The site on the glycogen accumulation regulator GarA from Planctomycetaceae posed a problem of mixed chemistry. Its strands exposed valine, leucine and methionine side chains, which are best buried, close to arginines, lysine and glutamates, which need water or a polar partner. A binder had to cover the first group without stranding the second. All structures and changes in binding described here were predicted by a computational model, and none was observed in an experiment.

The target sequence: MKYYLIPQPDGKPIALNKAVILIGRHPDCDITVADSDRVSRRHCCVVQVNEHYMLRDLGSTNGVRVNGDLIDKEAVLAVGDEISVGDQRLIFAGANQSAGRSAKQYTKTVESESISHPAESEEFSGPIEVVDE

The starting design, a 65-residue minibinder: SPYNYTEEEVIEMAKEIKKMPNPDEQEERAKELMEVVKEMGSEKGLKEVLSILIDVAIYRALKNQ

Predicted starting complex, target first:
């Protein structure tokens, strides 16, 4: 709940509230990327494993980048990392900052926020997947 | 009791875990192995163990569709 992917340049933060967040061109993905020519149907995913957030390339045609570098199958994400899926850029952000890096307007005050800047996007309606039944 | 492992041994153990048919057992064993690789400080070992846990998580996510 305290981590997000923020589509650039002005996208709505997407809460990483599932163990697996699928990213790709297919509408069943949790994050659907409009650039269909460079993005595979199920291109990559962000997976929470214990305390790690991992980016996994799902065999995409064009690969996935972190901070401009093509990853080798998967990579551990750190707050502030920029993920590139085709032409779509996503910032991995959290409520807590690593090494003094801040997610711009979100992390100005991490203690007591609900600031209009960060957004009220912790649990958006729509294709939200809740605890199963 | 010499439970120090080489990096190659950890990778082989991870491959054996990946062959297991039960994803719950895979996860349990991979988490145990994760503690070993963290103690070793092996980046390749950690990568292998996380790959297993990623595979299990993806399998479960797609199975529920």
């Amino acid at each position: 709940m305290k981590y997000y992917l923020i589509p650039q340049p002005d996208g709505k933060p997407i809460a990483l509230n599932k163990a697996v967040i699928l990213i790709g061109r297919h509408p069943d993905c949790d994050i659907t990327v409009a650039d269909s020519d460079r993005v595979s149907r199920r291109h990559c995913c962000v997976v929470q494993v214990n305390e790690h957030y991992m980016l996994r390339d799902l065999g995409s045609t064009n690969g996935v980048r972190v901070n401009g570098d093509l990853i080798d199958k998967e990579a551990v994400l750190a707050v502030g990392d920029e993920i590139s899926v085709g032409d779509q850029r996503l910032i991995f952000a959290g409520a807590n900052q690593s090494a003094g890096r801040s997610a711009k307007q979100y992390t100005k005050t991490v203690e007591s926020e609900s600031i209009s800047h960060p957004a009220e996007s912790e649990e958006f309606s729509g294709p939200i997947e809740v605890v199963d039944e | 009791s010499p439970y120090n492992y080489t990096e190659e041994e950890v990778i082989e153990m991870a491959k054996e875990i990946k062959k297991m048919p039960n994803p719950d057992e895979q996860e349990e064993r991979a988490k145990e192995l994760m503690e070993v690789v963290k103690e070793m400080g092996s980046e390749k070992g950690l990568k292998e163990v996380l790959s297993i846990l990623i595979d299990v998580a993806i399998y479960r996510a797609l199975k529920n569709q």

The binder's third helix supplied most of the starting interface. Its Leu50, Leu53 and Ile54 covered a patch formed by target Val47, Val49, His52 and Met54, while its Ile58, Ala61 and Leu62 continued over target Cys45, Leu58, Val20 and Leu22. Salt bridges joined binder Asp55 to target Arg56 and binder Lys38 to target Glu51. Each trial made one or two swaps in the parent sequence, meaning the best design up to that point, and was compared with it.

## Trial 1: S51K

S51K was expected to weaken the complex with the target. Binder Ser51, on the third helix, had only grazed target Arg56, Lys73 and Glu74. With lysine there, the model could not place the binder reliably, so no new contacts could be read. A long, positive side chain might have paired with Glu74, but it may instead have been crowded or repelled by the two basic neighbours. The swap was dropped.

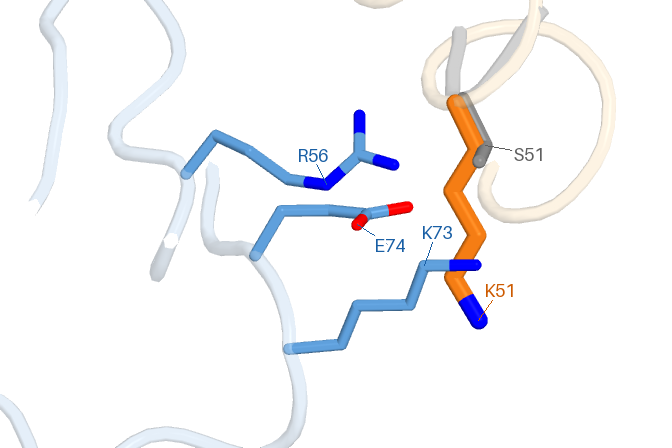
S51K laid onto the earlier design's pose near target Arg56, Lys73 and Glu74, with the old side chain gray, the new one orange and target residues blue. Throughout, dashed lines are the polar contacts of just the one model drawn; the text follows the consensus of the predictions, so the two can differ.

## Trial 2: S51D and D55E

The computed verdict on S51D with D55E was a loss. The pair put a negative charge at binder position 51 and lengthened by one carbon the acid that had bridged to target Arg56. Again no dependable pose emerged. Aspartate may have clashed in charge with target Glu74, or glutamate may have fitted the bridge poorly. Neither swap was kept.

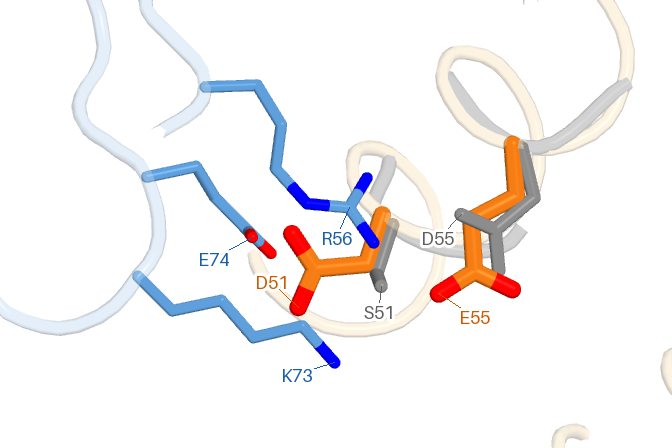
S51D and D55E laid onto the earlier design's pose, with target Arg56, Lys73 and Glu74.

## Trial 3: S51R and D55G

With S51R and D55G, the binder was expected to bind less tightly. Its placement was uncertain, but the chemistry suggested reasons. Arginine brought a bulky positive group near target Arg56 and Lys73, while glycine removed the salt bridge to Arg56 and tends to loosen a helix. The parent sequence stayed as it was.

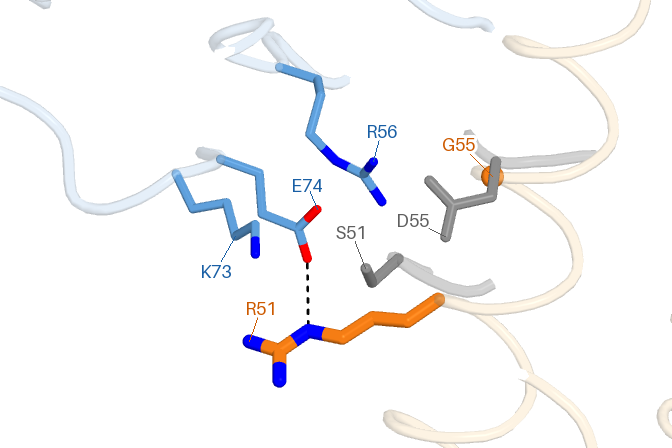
S51R and D55G, with target Arg56, Lys73 and Glu74.

## Trial 4: I58F and L62Y

In the model, I58F and L62Y made the binder far less sticky toward the target. Binder Ile58 had rested against target Cys45, Arg56 and Leu58, and binder Leu62, a turn further along, against target Leu22. The variant had no trustworthy pose. Two rigid rings may have been too large for these spaces and held the helix off the surface, although the blame could not be divided between them. Both were discarded.

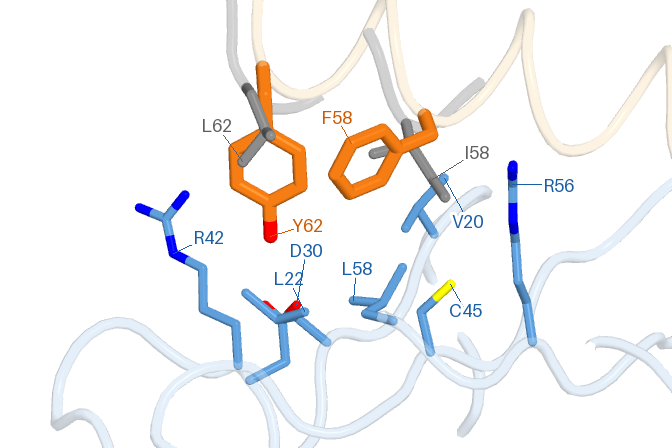
I58F and L62Y, with target Val20, Leu22, Asp30, Arg42, Cys45, Arg56 and Leu58.

## Trial 5: L53N and I54F

L53N with I54F was predicted to weaken the complex. Binder Leu53 had covered target Val49, and binder Ile54 had lain against target Val47, Met54 and Arg56. The model settled on no clear arrangement for the variant. Asparagine would be a poor partner for a valine, since its amide gains no hydrogen bonds there, and phenylalanine may have overfilled the neighbouring space. Neither was retained.

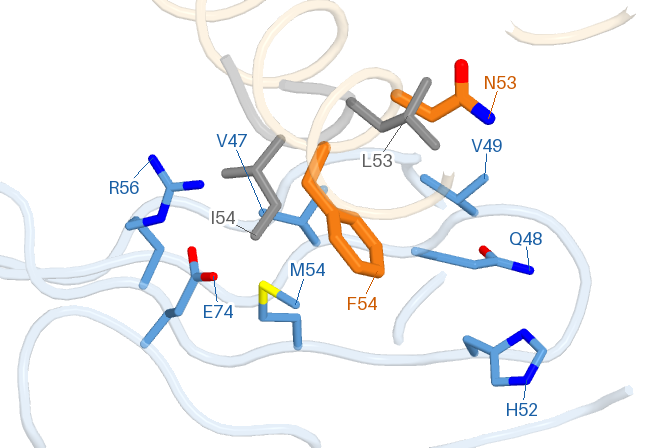
L53N and I54F, with target Val47, Gln48, Val49, His52, Met54, Arg56 and Glu74.

## Trial 6: E32K

For E32K, the predicted verdict was neutral. The swap reversed a charge on the binder's second helix, where neither glutamate nor lysine held a lasting contact with the target. The parent sequence kept Glu32 going into the next trial.

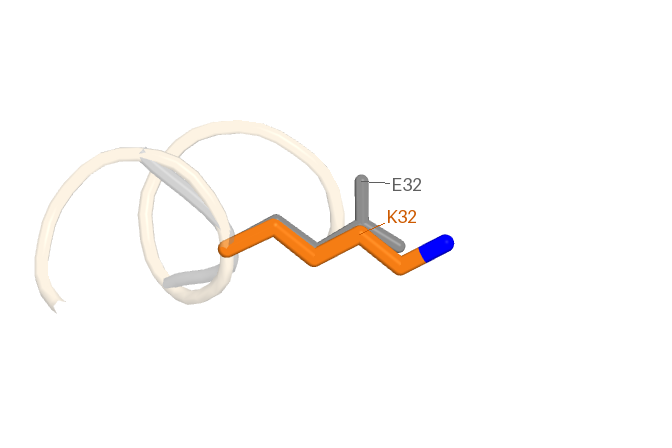
E32K, with the old binder laid onto the new pose and no target residue near enough to draw.

## Trial 7: K38H and I58W

With K38H and I58W, the binder was expected to bind far less tightly, and it could not be positioned with any assurance. Histidine is shorter than lysine and mostly uncharged at neutral pH, so it was unlikely to preserve the salt bridge to target Glu51. Tryptophan put a still larger ring where Ile58 had met target Cys45, Arg56 and Leu58. Both large losses so far had involved an aromatic residue at binder position 58, which suggested limited room, though each had included a second swap. The pair was set aside.

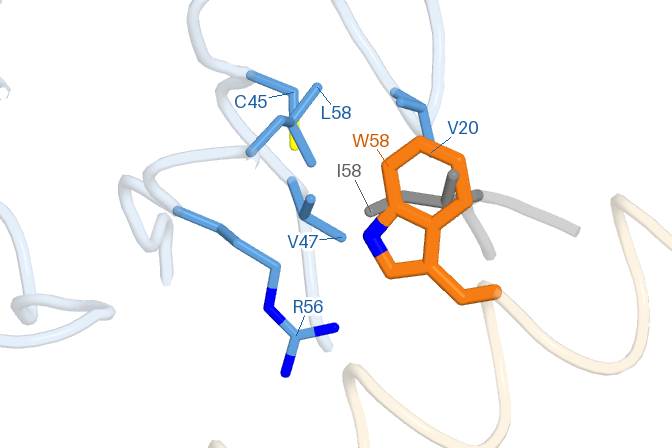
I58W, with target Val20, Cys45, Val47, Arg56 and Leu58.

## Trial 8: L53A

L53A left the modelled binder less sticky toward the target. No reliable pose remained, but this swap did isolate binder Leu53. Alanine suits a helix well, so the likelier cost was that its methyl group could not cover target Val49 as leucine had. The loss also suggested that removing this leucine had contributed to the result of trial 5. Leu53 stayed.

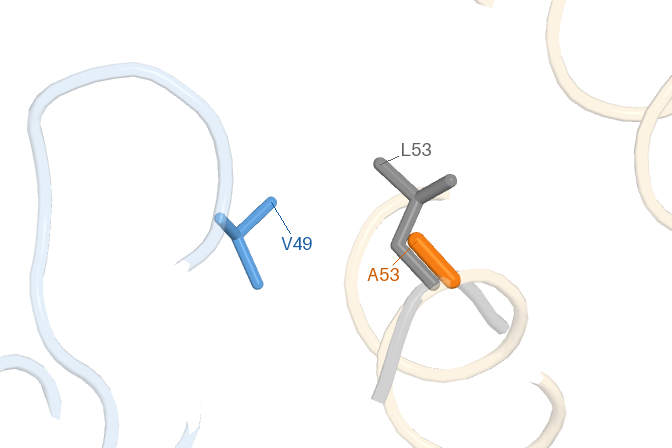
L53A, with target Val49.

## Trial 9: I54M

I54M was expected to leave the strength of the complex about unchanged. The binder's new methionine kept isoleucine's contacts with target Val47, Met54 and Arg56 and also reached target Glu74. A flexible, unbranched chain was apparently tolerated, but touching a charged residue with a nonpolar group brought no evident benefit. The swap was not adopted.

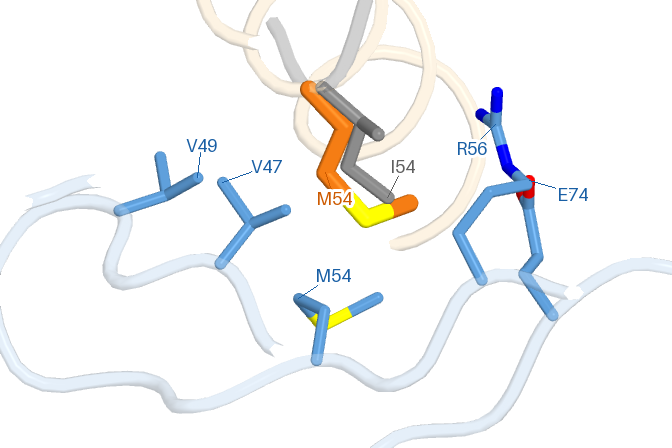
I54M, with target Val47, Val49, Met54, Arg56 and Glu74.

## Trial 10: Q65D

The computed verdict on Q65D was neutral. Gln65, the binder's last residue, had formed a hydrogen bond to target Arg42. Aspartate made no persistent contact, despite its complementary charge. Chain ends are often mobile and wet, so the original bond was probably worth little. The parent sequence was unchanged.

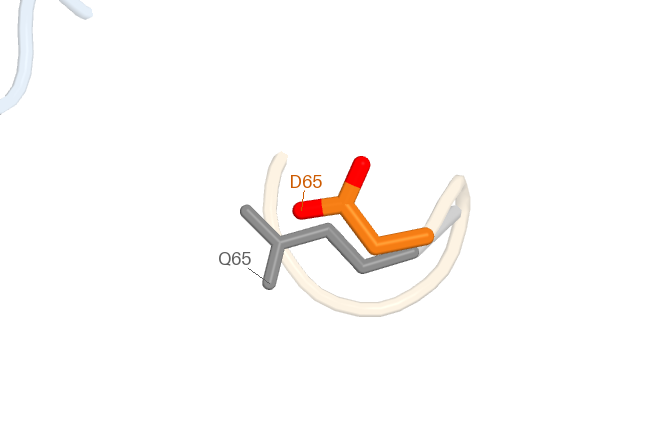
Q65D, with the old binder laid onto the new pose and no target residue near enough to draw.

## Trial 11: K31Q and A57Y

With K31Q and A57Y, the binder was expected to bind more tightly. Binder Ala57, on the third helix, had only skimmed target Val20 and Val47, whereas tyrosine lay against Val47 and Val49. Its ring plausibly covered nonpolar surface that alanine had left open. On the second helix, binder Lys31 had lacked a regular partner, and glutamine now brushed target Asn50. Either swap could have contributed, and both entered the new parent sequence.

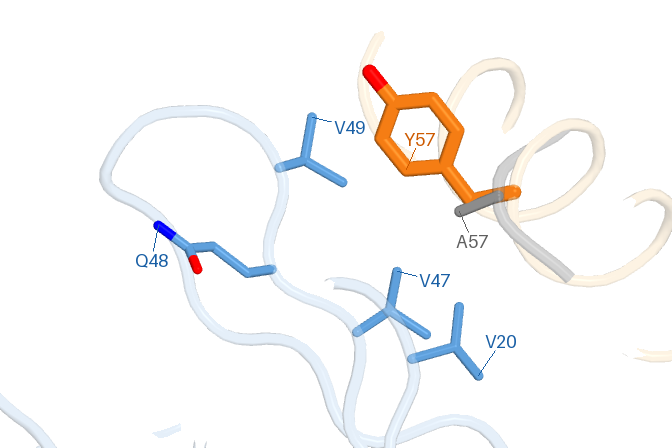
A57Y, with target Val20, Val47, Gln48 and Val49.

## Trial 12: S51V and I58L

S51V and I58L made the binder less sticky in the prediction. In the new parent sequence, binder Ser51 had formed a hydrogen bond to target Glu74; valine touched that residue but had no hydroxyl to offer. Binder Ile58 had contacted target Cys45, Val47, Arg56 and Leu58, while leucine kept only Cys45. Since the two are isomers, the difference pointed to shape, with isoleucine's branch near the backbone seeming to fit better. Either loss could explain the outcome, and neither swap was kept.

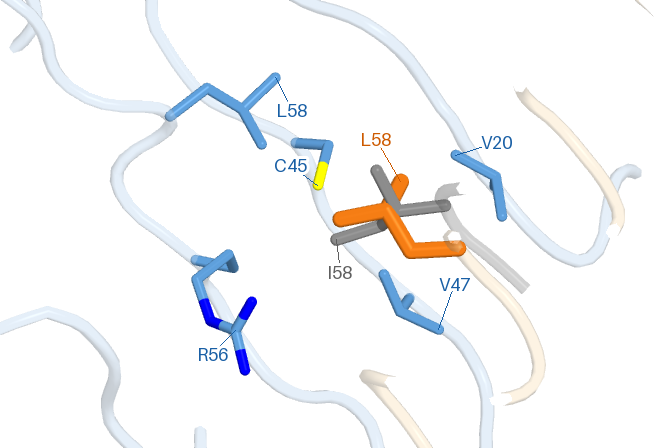
I58L, with target Val20, Cys45, Val47, Arg56 and Leu58.

## Trial 13: E32K

E32K, now made alongside Gln31 and Tyr57, was expected to strengthen the complex. As in trial 6, neither side chain at binder position 32 engaged the target consistently, so contacts did not explain the gain. An effect on the binder's own helix or on overall charge was possible, but the earlier neutral result argued against any general rule. Lys32 joined the parent sequence.

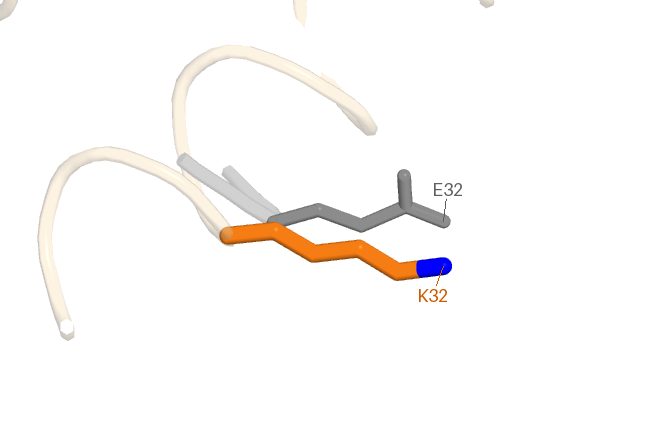
E32K, with no target residue near enough to draw.

## Trial 14: M34G and D55N

For M34G with D55N, the predicted verdict was neutral. Binder Met34, on the second helix, had lightly touched target Val49 and Asn50, and glycine gave that up. Asparagine at binder position 55 turned the salt bridge with target Arg56 into a hydrogen bond. Elsewhere, binder Ile54 gained contact with target Val49, while binder Lys38 lost its bridge to target Glu51. These changes may have offset one another, but neither salt bridge appeared indispensable here. The swaps were not carried forward.

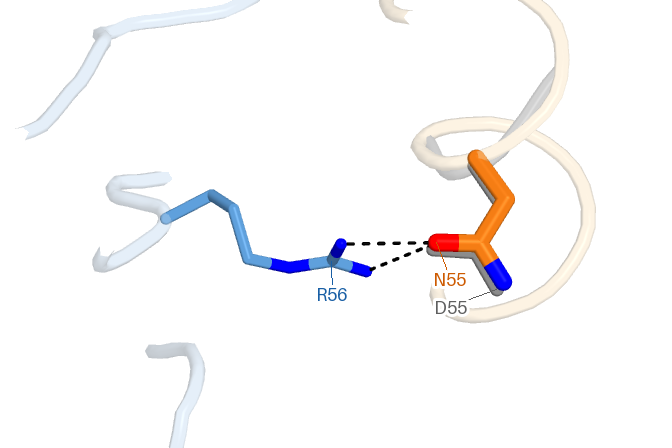
D55N, with the old binder laid onto the new pose beside target Arg56.

## Trial 15: E25V and Q31K

With E25V and Q31K, the binder was expected to bind far less tightly. By this stage binder Gln31 had a hydrogen bond to target Asn50, and the return to lysine removed it. Binder position 25, also on the second helix, had no stable target contact as either glutamate or valine. The result fitted a useful role for Gln31, but valine is a poorer helix former and might have disturbed the binder itself. Both swaps were dropped.

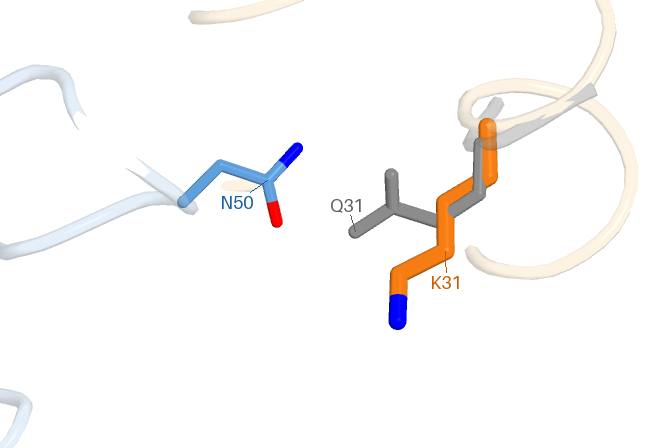
Q31K, with target Asn50.

## Trial 16: N22S and I54A

N22S and I54A made the modelled binder stickier toward the target. Binder position 22, in a loop, held no lasting target contact before or after. At binder position 54, isoleucine had touched target Val47, Met54 and Arg56, and alanine kept only Val47. However, the pose shifted, and binder Ser51 gained a backbone hydrogen bond to target Arg56. The smaller side chain may have let the helix settle more favorably, although a contribution from N22S could not be excluded. Both swaps were kept.

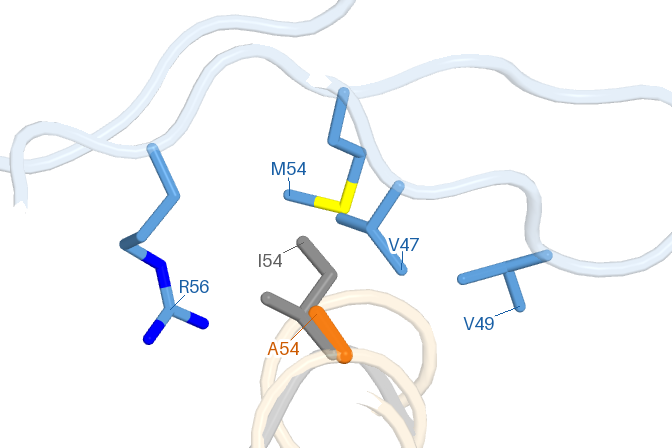
I54A, with the old binder laid onto the new pose and target Val47, Val49, Met54 and Arg56.

## What the target wants from a binder

The best design came from trial 16 and differed from the start by N22S, K31Q, E32K, I54A and A57Y. Its predicted binding was far better than that of the starting design, and its interface was modelled with confidence.

The final sequence: SPYNYTEEEVIEMAKEIKKMPSPDEQEERAQKLMEVVKEMGSEKGLKEVLSILADVYIYRALKNQ

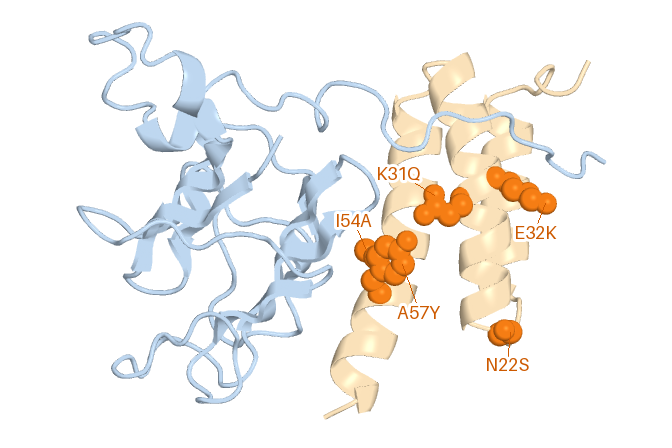
The whole final complex, with the target pale blue, the binder pale orange and the side chains that differ from the start as orange spheres.

The predictions favor a helix with nonpolar side chains sized to the target's strands. Binder Leu53 should cover target Val49, Tyr57 should lie across target Val47 and Val49, and Ile58 should fit against target Cys45, Val47 and Arg56. Alanine at binder position 54 belonged to the best design, although isoleucine and methionine were tolerated. Binder Leu50 on target Val49, His52 and Met54, Ala61 on target Val20, and Tyr5 on target Val130 complete the packing but were never varied, while Leu62 on target Leu22 was changed only in a pair.

Around this patch, the predictions favor compact polar partners: binder Ser51 for target Glu74 and Arg56, Gln31 for target Asn50, and Asp55, or possibly asparagine, for target Arg56. Binder Lys38 pairs with target Glu51, though that bridge may be dispensable. The predictions argue against shrinking binder Leu53 and, less directly because most of the evidence came from paired swaps, against charged or nonpolar replacements for Ser51 and against leucine or aromatic rings at binder position 58.